# Fitting a helical minibinder to a NIL domain

How can a small bundle of helices cover a greasy patch while also satisfying the charges and exposed backbone around it? That was the problem posed by our target, a NIL domain-containing protein from the Chryseobacterium group. The structures and binding outcomes here were all predictions, with no affinity measurements behind them.

Target sequence: MIYKQETFGNSFVPKPAKEIILEIELNGKIRFDLLLYTIYNHYKISYKIVNAHIEYLNGNNFGNVKLLLKITDDEIDKIENYLGEYKMMSCKIPVLQQKKEAS

Starting binder: QSLAEYVESLINMIRSMLENQADADGEDLDSEAFRKKNKAIFGQMIDAFINSRASGIVEKLDGSEEELEEFSAEFIAAAREAAKEEFPEFFAEQ

Here is the predicted structure of the unmutated complex.
């Protein structure tokens, strides 16, 4: 019994990204611009802003933002851990998994 | 860094965000489809982004609470005017 040697080239199978909408409640602990910067520059996750309703209160931003993300499960976990460190509420909303963008 | 330089930097950041939105949609920045989809979103997002940027800038500055509050207000006003001039289509809704 010999395991077949699968591969030695490389694993070129790209991990399929799924589209989700991440709804985030800003609670004044993270600035809106810093949130976007951190997602893109620290976690290397591209985003599209789908909706944003944000108020300026006491020098801080509060409100709701929805980001469309094309990410893997590992990347989702990273973002959720980041938000959790600031006790920020978030909700994942699946987007069409079987359908191309309607553009 | 001067007020004008902070405003110019903000405008460049907004331009980059708009270009990324267009690329994500696979559309040209000037296309009618892009403009329709993003007009209301960018109107709300740009104002929130400007306020957030103002907070980020004053965190790095030395000054009294009054001096920082005054700079923040001046920056927000100037940034909104510059953004309306550079991206008028995203500020057109009343």
């Amino acid at each position: 019994m010999i395991y077949k040697q699968e591969t030695f080239g490389n694993s070129f199978v790209p991990k399929p990204a799924k589209e989700i909408i991440l709804e985030i409640e800003l609670n004044g602990k993270i600035r809106f611009d810093l949130l976007l910067y951190t997602i893109y520059n620290h976690y290397k996750i591209s985003y599209k802003i789908v909706n944003a309703h944000i108020e300026y209160l006491n020098g801080n931003n509060f409100g709701n933002v929805k980001l469309l993300l094309k990410i893997t499960d590992d990347e989702i976990d990273k973002i959720e851990n980041y938000l959790g460190e600031y006790k920020m509420m978030s909700c994942k909303i699946p987007v069409l998994q079987q359908k191309k963008e309607a553009s | 860094q001067s007020l004008a330089e902070y405003v110019e930097s903000l405008i460049n950041m907004i331009r980059s965000m708009l270009e990324n939105q267009a690329d994500a949609d696979g559309e040209d920045l000037d296309s009618e489809a892009f403009r329709k989809k993003n007009k209301a979103i960018f109107g709300q997002m740009i104002d929130a982004f400007i306020n957030s940027r103002a907070s980020g800038i004053v965190e790095k500055l030395d000054g009294s609470e009054e001096e920082l509050e005054e700079f923040s207000a001046e920056f927000i006003a100037a940034a909104r005017e510059a953004a309306k001039e550079e991206f008028p289509e995203f500020f057109a809704e009343q």

On the binder's first helix, Gln21 hydrogen-bonded to the backbone of target Ile49, and Asp25 formed a salt bridge with target Lys48. On its second, Phe49 lay against target Phe32, Asp33 and Leu36. Each candidate was made from the best binder so far, the parent sequence, and compared with it.

## The charged rim and the target helix

The first candidate had lysine in place of Ala24 and tyrosine in place of Ser72, and was expected to be a far weaker binder. Ala24 had rested on target Lys48, so like charges may have repelled. With no reliable placement for the candidate, that remained an inference.

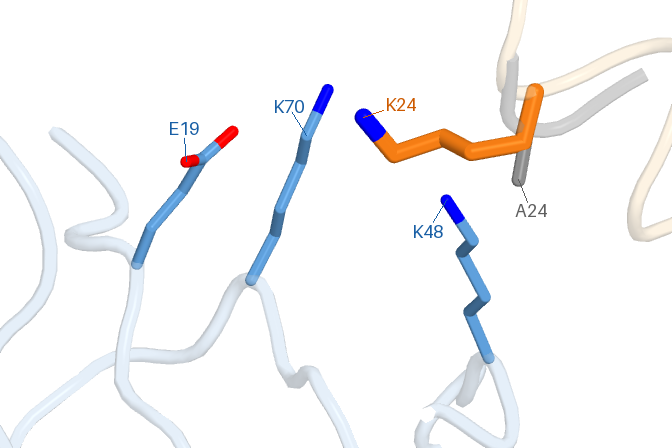
Lysine in place of Ala24, overlaid on the parent's pose near target Glu19, Lys48 and Lys70, with the old side chain gray, the new orange and the target blue. These views use one predicted model apiece and draw its polar contacts as dashes; the text follows the consensus of the predictions, so the two can differ.

Lysine in place of Glu27, with alanine in place of Gly56, gave a large predicted loss. Glu27 had no lasting partner and Gly56 only grazed target Arg31, so the contacts did not explain it.

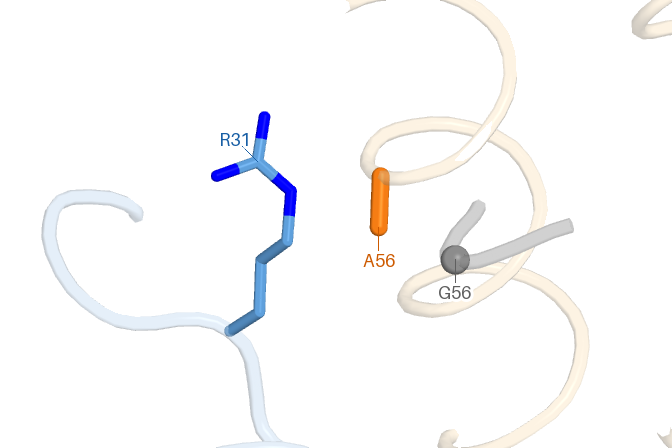
Alanine in place of Gly56, near target Arg31.

Aspartate in place of Ser52 and leucine in place of Arg53 were expected to reduce affinity. Ser52 had hydrogen-bonded to target Phe32 and Asp33, and Arg53 had paired with that aspartate. The new arrangement was uncertain, but adding an acid while removing a positive charge plausibly caused repulsion.

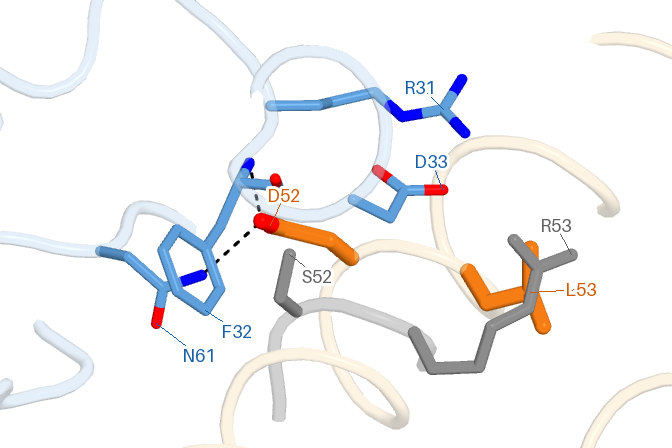
Aspartate in place of Ser52 and leucine in place of Arg53, near target Arg31, Phe32 and Asp33.

Next, asparagine in place of Asp25 and leucine in place of Phe49 were predicted to destabilize the complex severely. No convincing binding mode emerged. Losing the charge opposite target Lys48, the ring against target Phe32, or both could have been responsible.

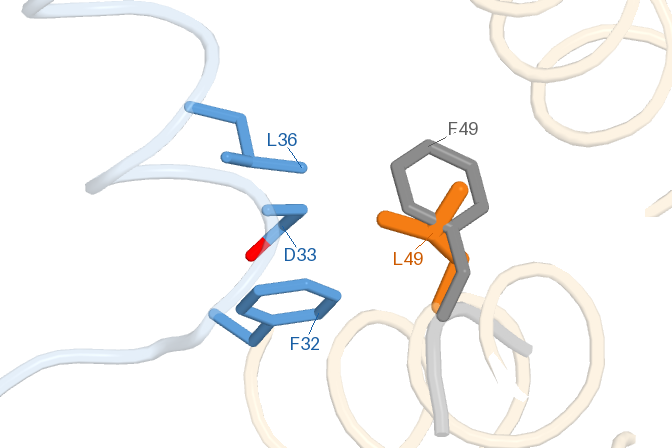
Leucine in place of Phe49, near target Phe32, Asp33 and Leu36.

Arginine in place of Asp25, with leucine in place of Ala48, brought a steep predicted loss. Although the geometry was unresolved, arginine may have repelled target Lys48, and leucine may have crowded target Ile54, where alanine had fitted.

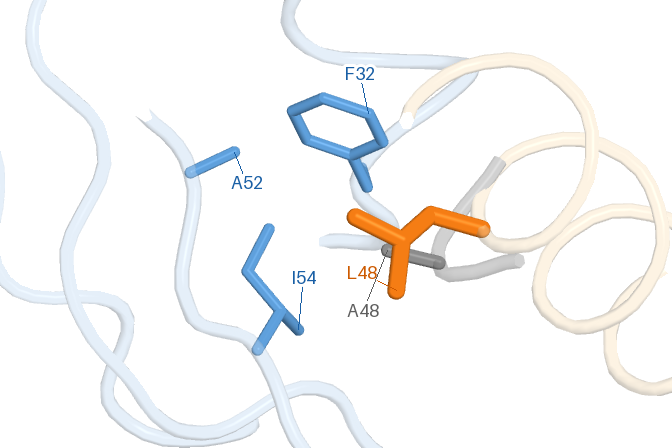
Leucine in place of Ala48, near target Phe32, Ala52 and Ile54.

Glutamate in place of Gln21, arginine in place of Gln44 and tyrosine in place of Phe49 were expected to reduce affinity greatly. The glutamines had hydrogen-bonded to the target's Ile49 backbone and His53, respectively. Glutamate lacks glutamine's hydrogen-bond donor, but with several changes and no trustworthy structure, the cause stayed open.

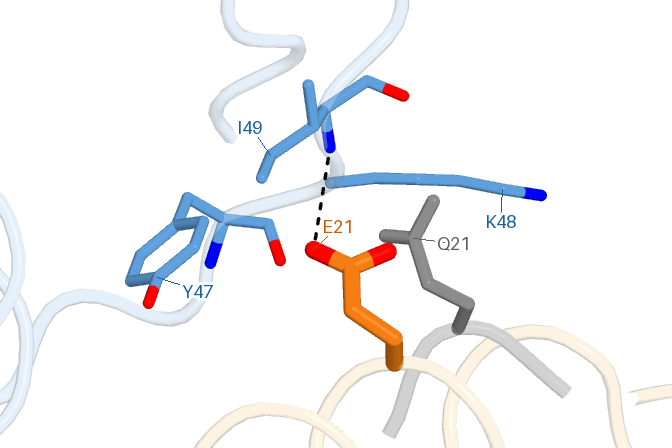
Glutamate in place of Gln21, near target Tyr47, Lys48 and Ile49.

With serine in place of Asp25, arginine in place of Glu27 and tyrosine in place of Phe49, a much weaker binder was expected. It could not be placed reliably. Serine could not keep the salt bridge to target Lys48, and tyrosine's hydroxyl perhaps sat poorly beside target Phe32 and Leu36. The starting design remained the parent sequence.

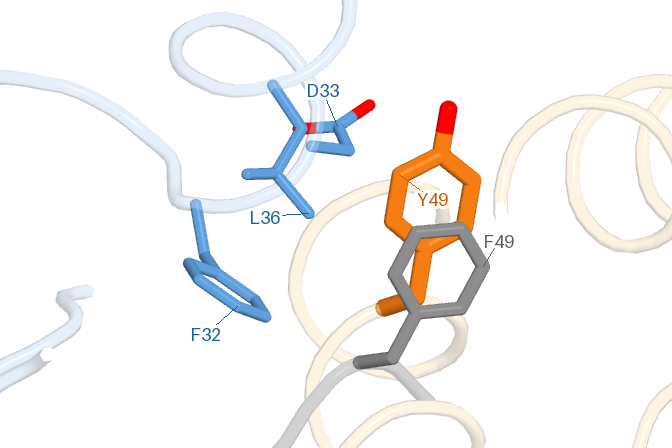
Tyrosine in place of Phe49, near target Phe32, Asp33 and Leu36.

## Along the target's strands

Phenylalanine in place of Ala24 and leucine in place of Met45 were expected to enhance affinity. Where alanine had reached only target Lys48, phenylalanine also met target Ser46, Tyr47, Leu68 and Lys70, with a backbone hydrogen bond to the last. Leucine kept methionine's partners, target Phe32 and Ile49. The ring's broader coverage was a plausible explanation, though neither substitution was tested alone. Both entered the parent sequence.

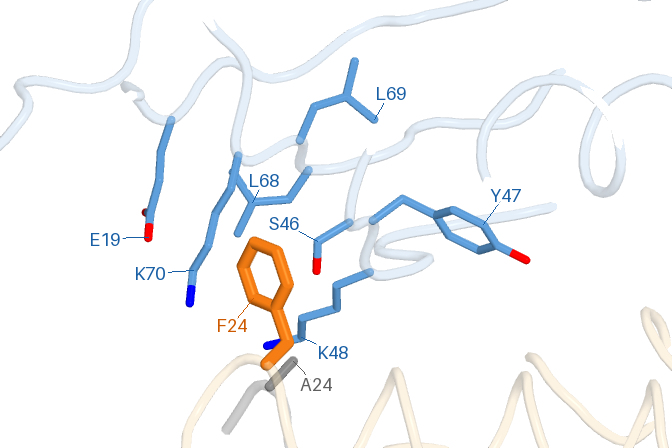
Phenylalanine in place of Ala24, near target Tyr47, Lys48, Leu68 and Lys70.

Glycine in place of Asn20, alanine in place of Phe24 and tyrosine in place of Arg53 produced a large predicted loss. No dependable structure resulted. The ring at position 24 and the salt bridge to target Asp33 were both removed, and glycine may have loosened the first helix.

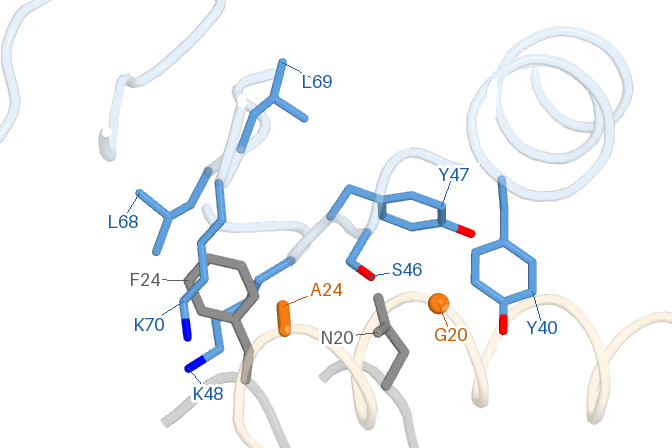
Alanine in place of Phe24 and glycine in place of Asn20, near target Tyr40, Tyr47, Lys48 and Lys70.

Arginine in place of Asn20, tyrosine in place of Asn51 and tryptophan in place of Glu59 were predicted to stabilize the complex. Arg20 lay against target Tyr40, which asparagine had only brushed, and Tyr51 extended contact from target Tyr56 to Ile54 and Glu55. Trp59 gave up a salt bridge to target Arg31, a cost the added packing apparently outweighed. All three were carried forward.

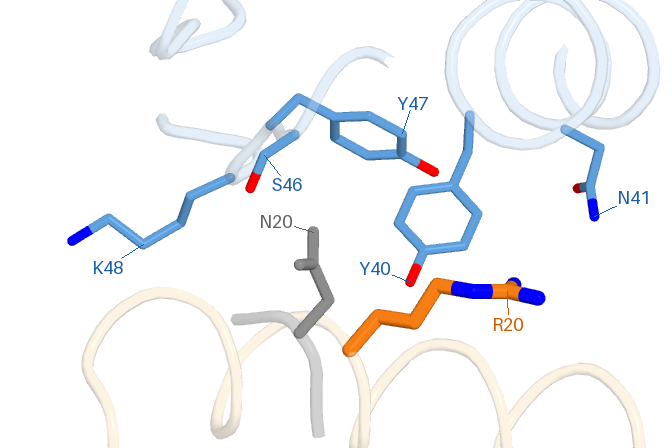
Arginine in place of Asn20, near target Tyr40, Asn41 and Tyr47.

Methionine in place of Phe24, with leucine in place of Ala54, was expected to make a weaker binder. Methionine kept the ring's neighbours but not the backbone hydrogen bond to target Lys70. Leucine lost alanine's contact with target Tyr56, and binder Ser52 lost a hydrogen bond to target Asn61. Any of these could have contributed.

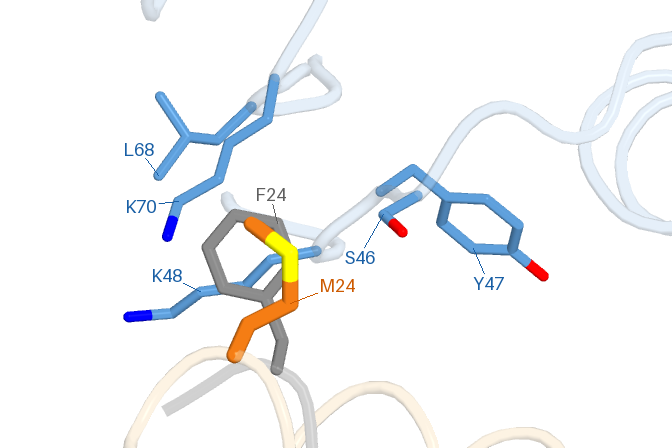
Methionine in place of Phe24, near target Tyr47, Lys48, Leu68 and Lys70.

For glutamate in place of Gln44 and phenylalanine in place of Leu45, the result was a predicted loss. Position 44 traded a hydrogen bond to the backbone of target Ala52 for one to target His53. Phenylalanine reached beyond target Ile49 to Phe32 and Ala52, so wider contact alone did not guarantee improvement.

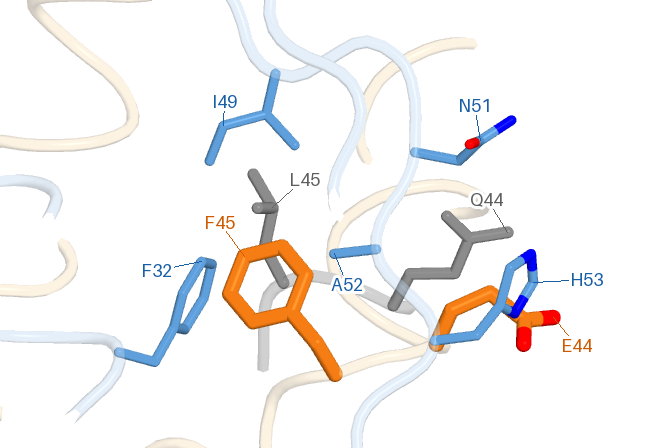
Phenylalanine in place of Leu45 and glutamate in place of Gln44, near target Phe32, Ile49, Ala52 and His53.

Aspartate in place of Arg20, asparagine in place of Asp25 and isoleucine in place of Phe49 were predicted to destabilize the complex sharply. The old residues had engaged target Tyr40, Lys48 and the Phe32 patch, respectively. Disturbing them together may explain why no clear binding mode remained.

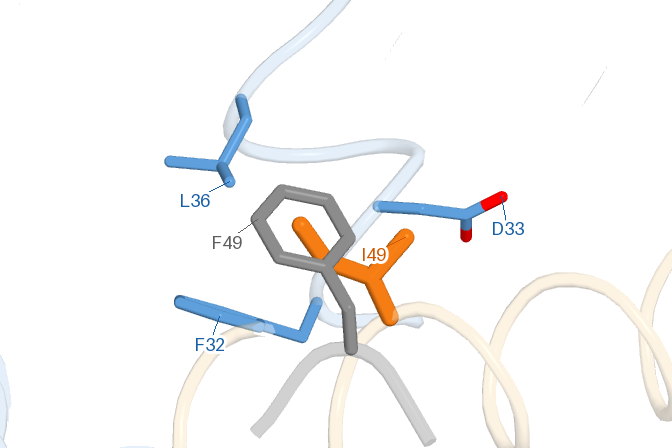
Isoleucine in place of Phe49, near target Phe32, Asp33 and Leu36.

Asparagine in place of Gln21 and glutamine in place of Tyr51 were expected to reduce affinity substantially. The shorter Asn21 still bonded to the backbone of target Ile49 but stopped packing against that residue, while Gln51 retained only target Tyr56. Binder Arg53 also lost its salt bridge. Both helices seemed to fit less closely.

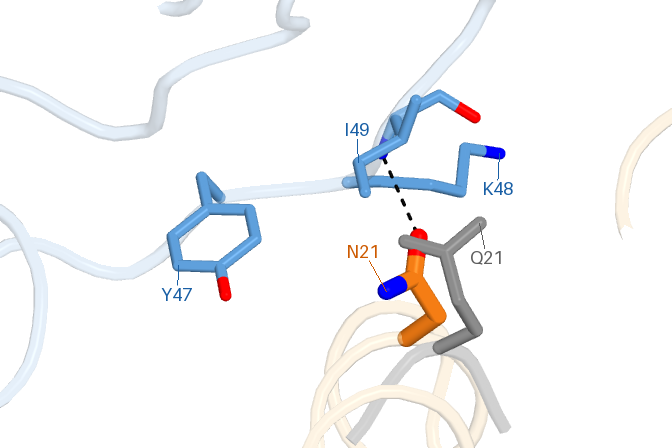
Asparagine in place of Gln21, near target Tyr47, Lys48 and Ile49.

Tyrosine in place of Phe24 and valine in place of Ser72 left predicted affinity essentially unchanged. Tyrosine added a hydrogen bond to target Glu19, whereas valine exchanged one to target Tyr56 for packing, and some contacts elsewhere lapsed. These effects may have cancelled, and the parent sequence stood.

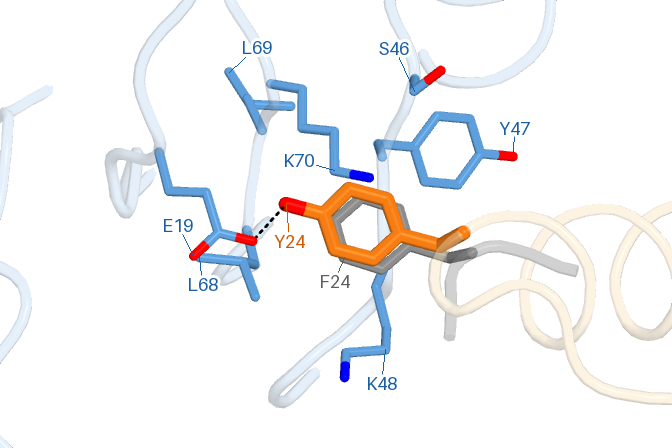
Tyrosine in place of Phe24, near target Glu19, Lys48 and Lys70.

## Around target Tyr47, Asp33 and Arg31

Glutamate in place of Met13, with alanine in place of Arg20, gave a heavy predicted loss. Methionine had skimmed target Asp33, and glutamate now put a like charge beside it. Alanine still touched target Tyr40 and also met Tyr47, which made repulsion a reasonable suspect, though losing arginine may have mattered too.

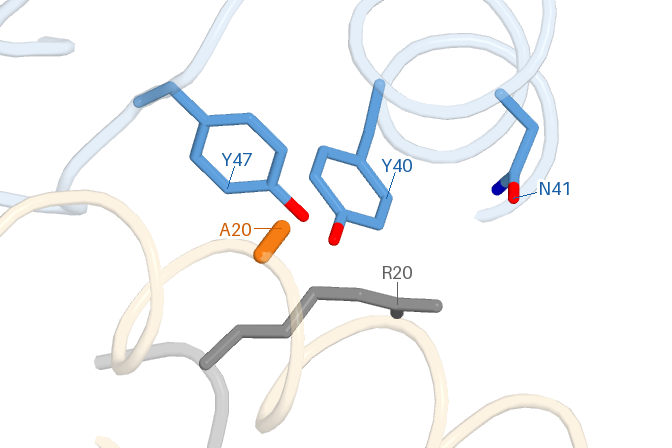
Alanine in place of Arg20, near target Tyr40, Asn41 and Tyr47.

The candidate with glutamine in place of Met17 and glutamate in place of Gly56 was expected to be a stronger binder. Gln17 kept methionine's contact with target Tyr47, added a hydrogen bond to it and reached target Ile49. Glu56 settled against target Arg31. Together these apparently outweighed the glutamate's closeness to target Asp33 and the loss of binder Arg53's salt bridge. This became the parent sequence.

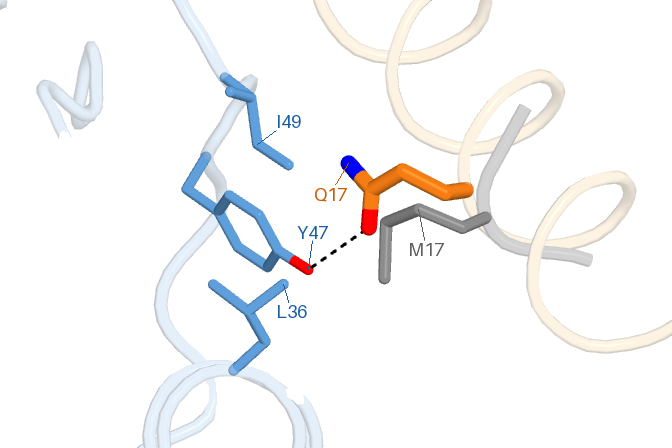
Glutamine in place of Met17, near target Leu36, Tyr47 and Ile49.

Asparagine in place of Gln21 and glutamate in place of Ser55 were predicted to destabilize the complex. Asparagine again lost packing against target Ile49. Glutamate kept serine's hydrogen bond to target Asn61 but lost the one to the backbone of target Gly59, along with contact with target Arg31. Binder Gln44 also let go of target Asn51 and Ala52.

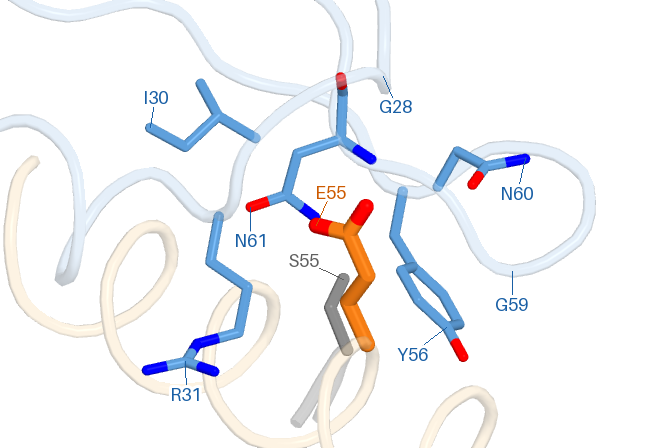
Glutamate in place of Ser55, near target Arg31, Gly59 and Asn61.

Leucine in place of Ile41, valine in place of Ile50 and glutamate in place of Ser55 were expected to reduce affinity. Position 41 shifted from target Val50 to Ile49, while binder position 50 stayed out of steady contact. Despite new contacts, including salt bridges, binder positions 55 and 44 again lost their hydrogen bonds to the target backbone, suggesting that those bonds mattered.

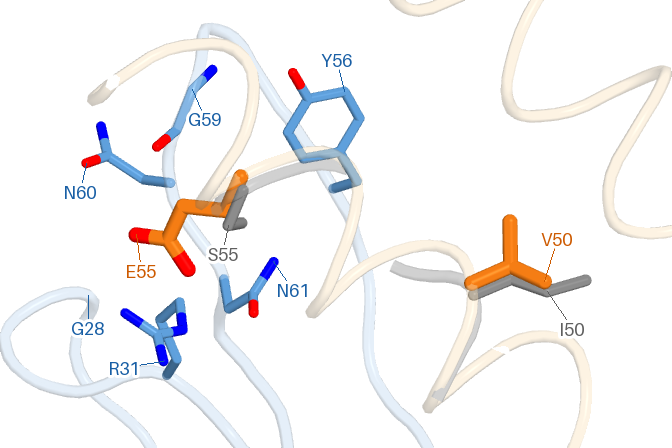
Glutamate in place of Ser55 and valine in place of Ile50, with target Arg31, Gly59, Asn60 and Asn61.

## The whole interface

The best design carried Gln17, Arg20, Phe24, Leu45, Tyr51, Glu56 and Trp59, and was expected to be a far stronger binder than the start.

Final binder: QSLAEYVESLINMIRSQLERQADFDGEDLDSEAFRKKNKAIFGQLIDAFIYSRASEIVWKLDGSEEELEEFSAEFIAAAREAAKEEFPEFFAEQ

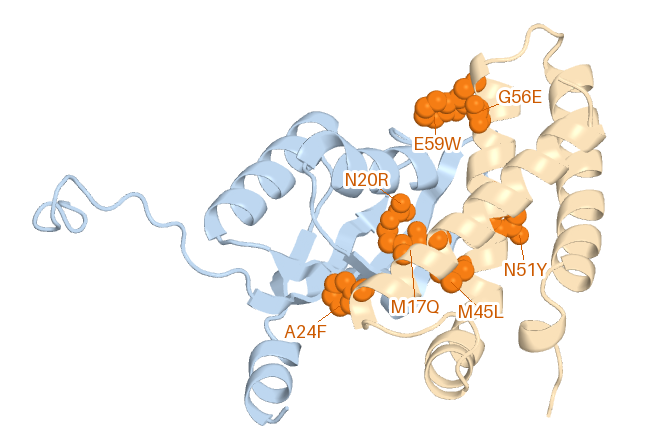
The final complex, with the target pale blue, the binder pale orange and side chains that differ from the start as orange spheres.

So what did this target want? Because substitutions came in groups, each preference was an inference. On the binder's first helix, the predictions favored glutamines at 17 and 21 for target Tyr47 and Ile49, and arginine at 20 against target Tyr40. They also favored an aromatic ring at 24, phenylalanine or tyrosine, and aspartate at 25, both meeting target Lys48.

On the second helix, they favored leucine at 45, alanine at 48 and phenylalanine at 49 over the hydrophobic patch, with tyrosine at 51 along target Ile54 to Tyr56. Neutral hydrogen-bonding side chains, the binder's Gln44, Ser52 and Ser55, suited the exposed target backbone.

The predictions went against candidates that put positive charge at binder positions 24 or 25, put acids at 13, 44, 52 or 55, shortened Gln21, or replaced Asp25 or Phe49.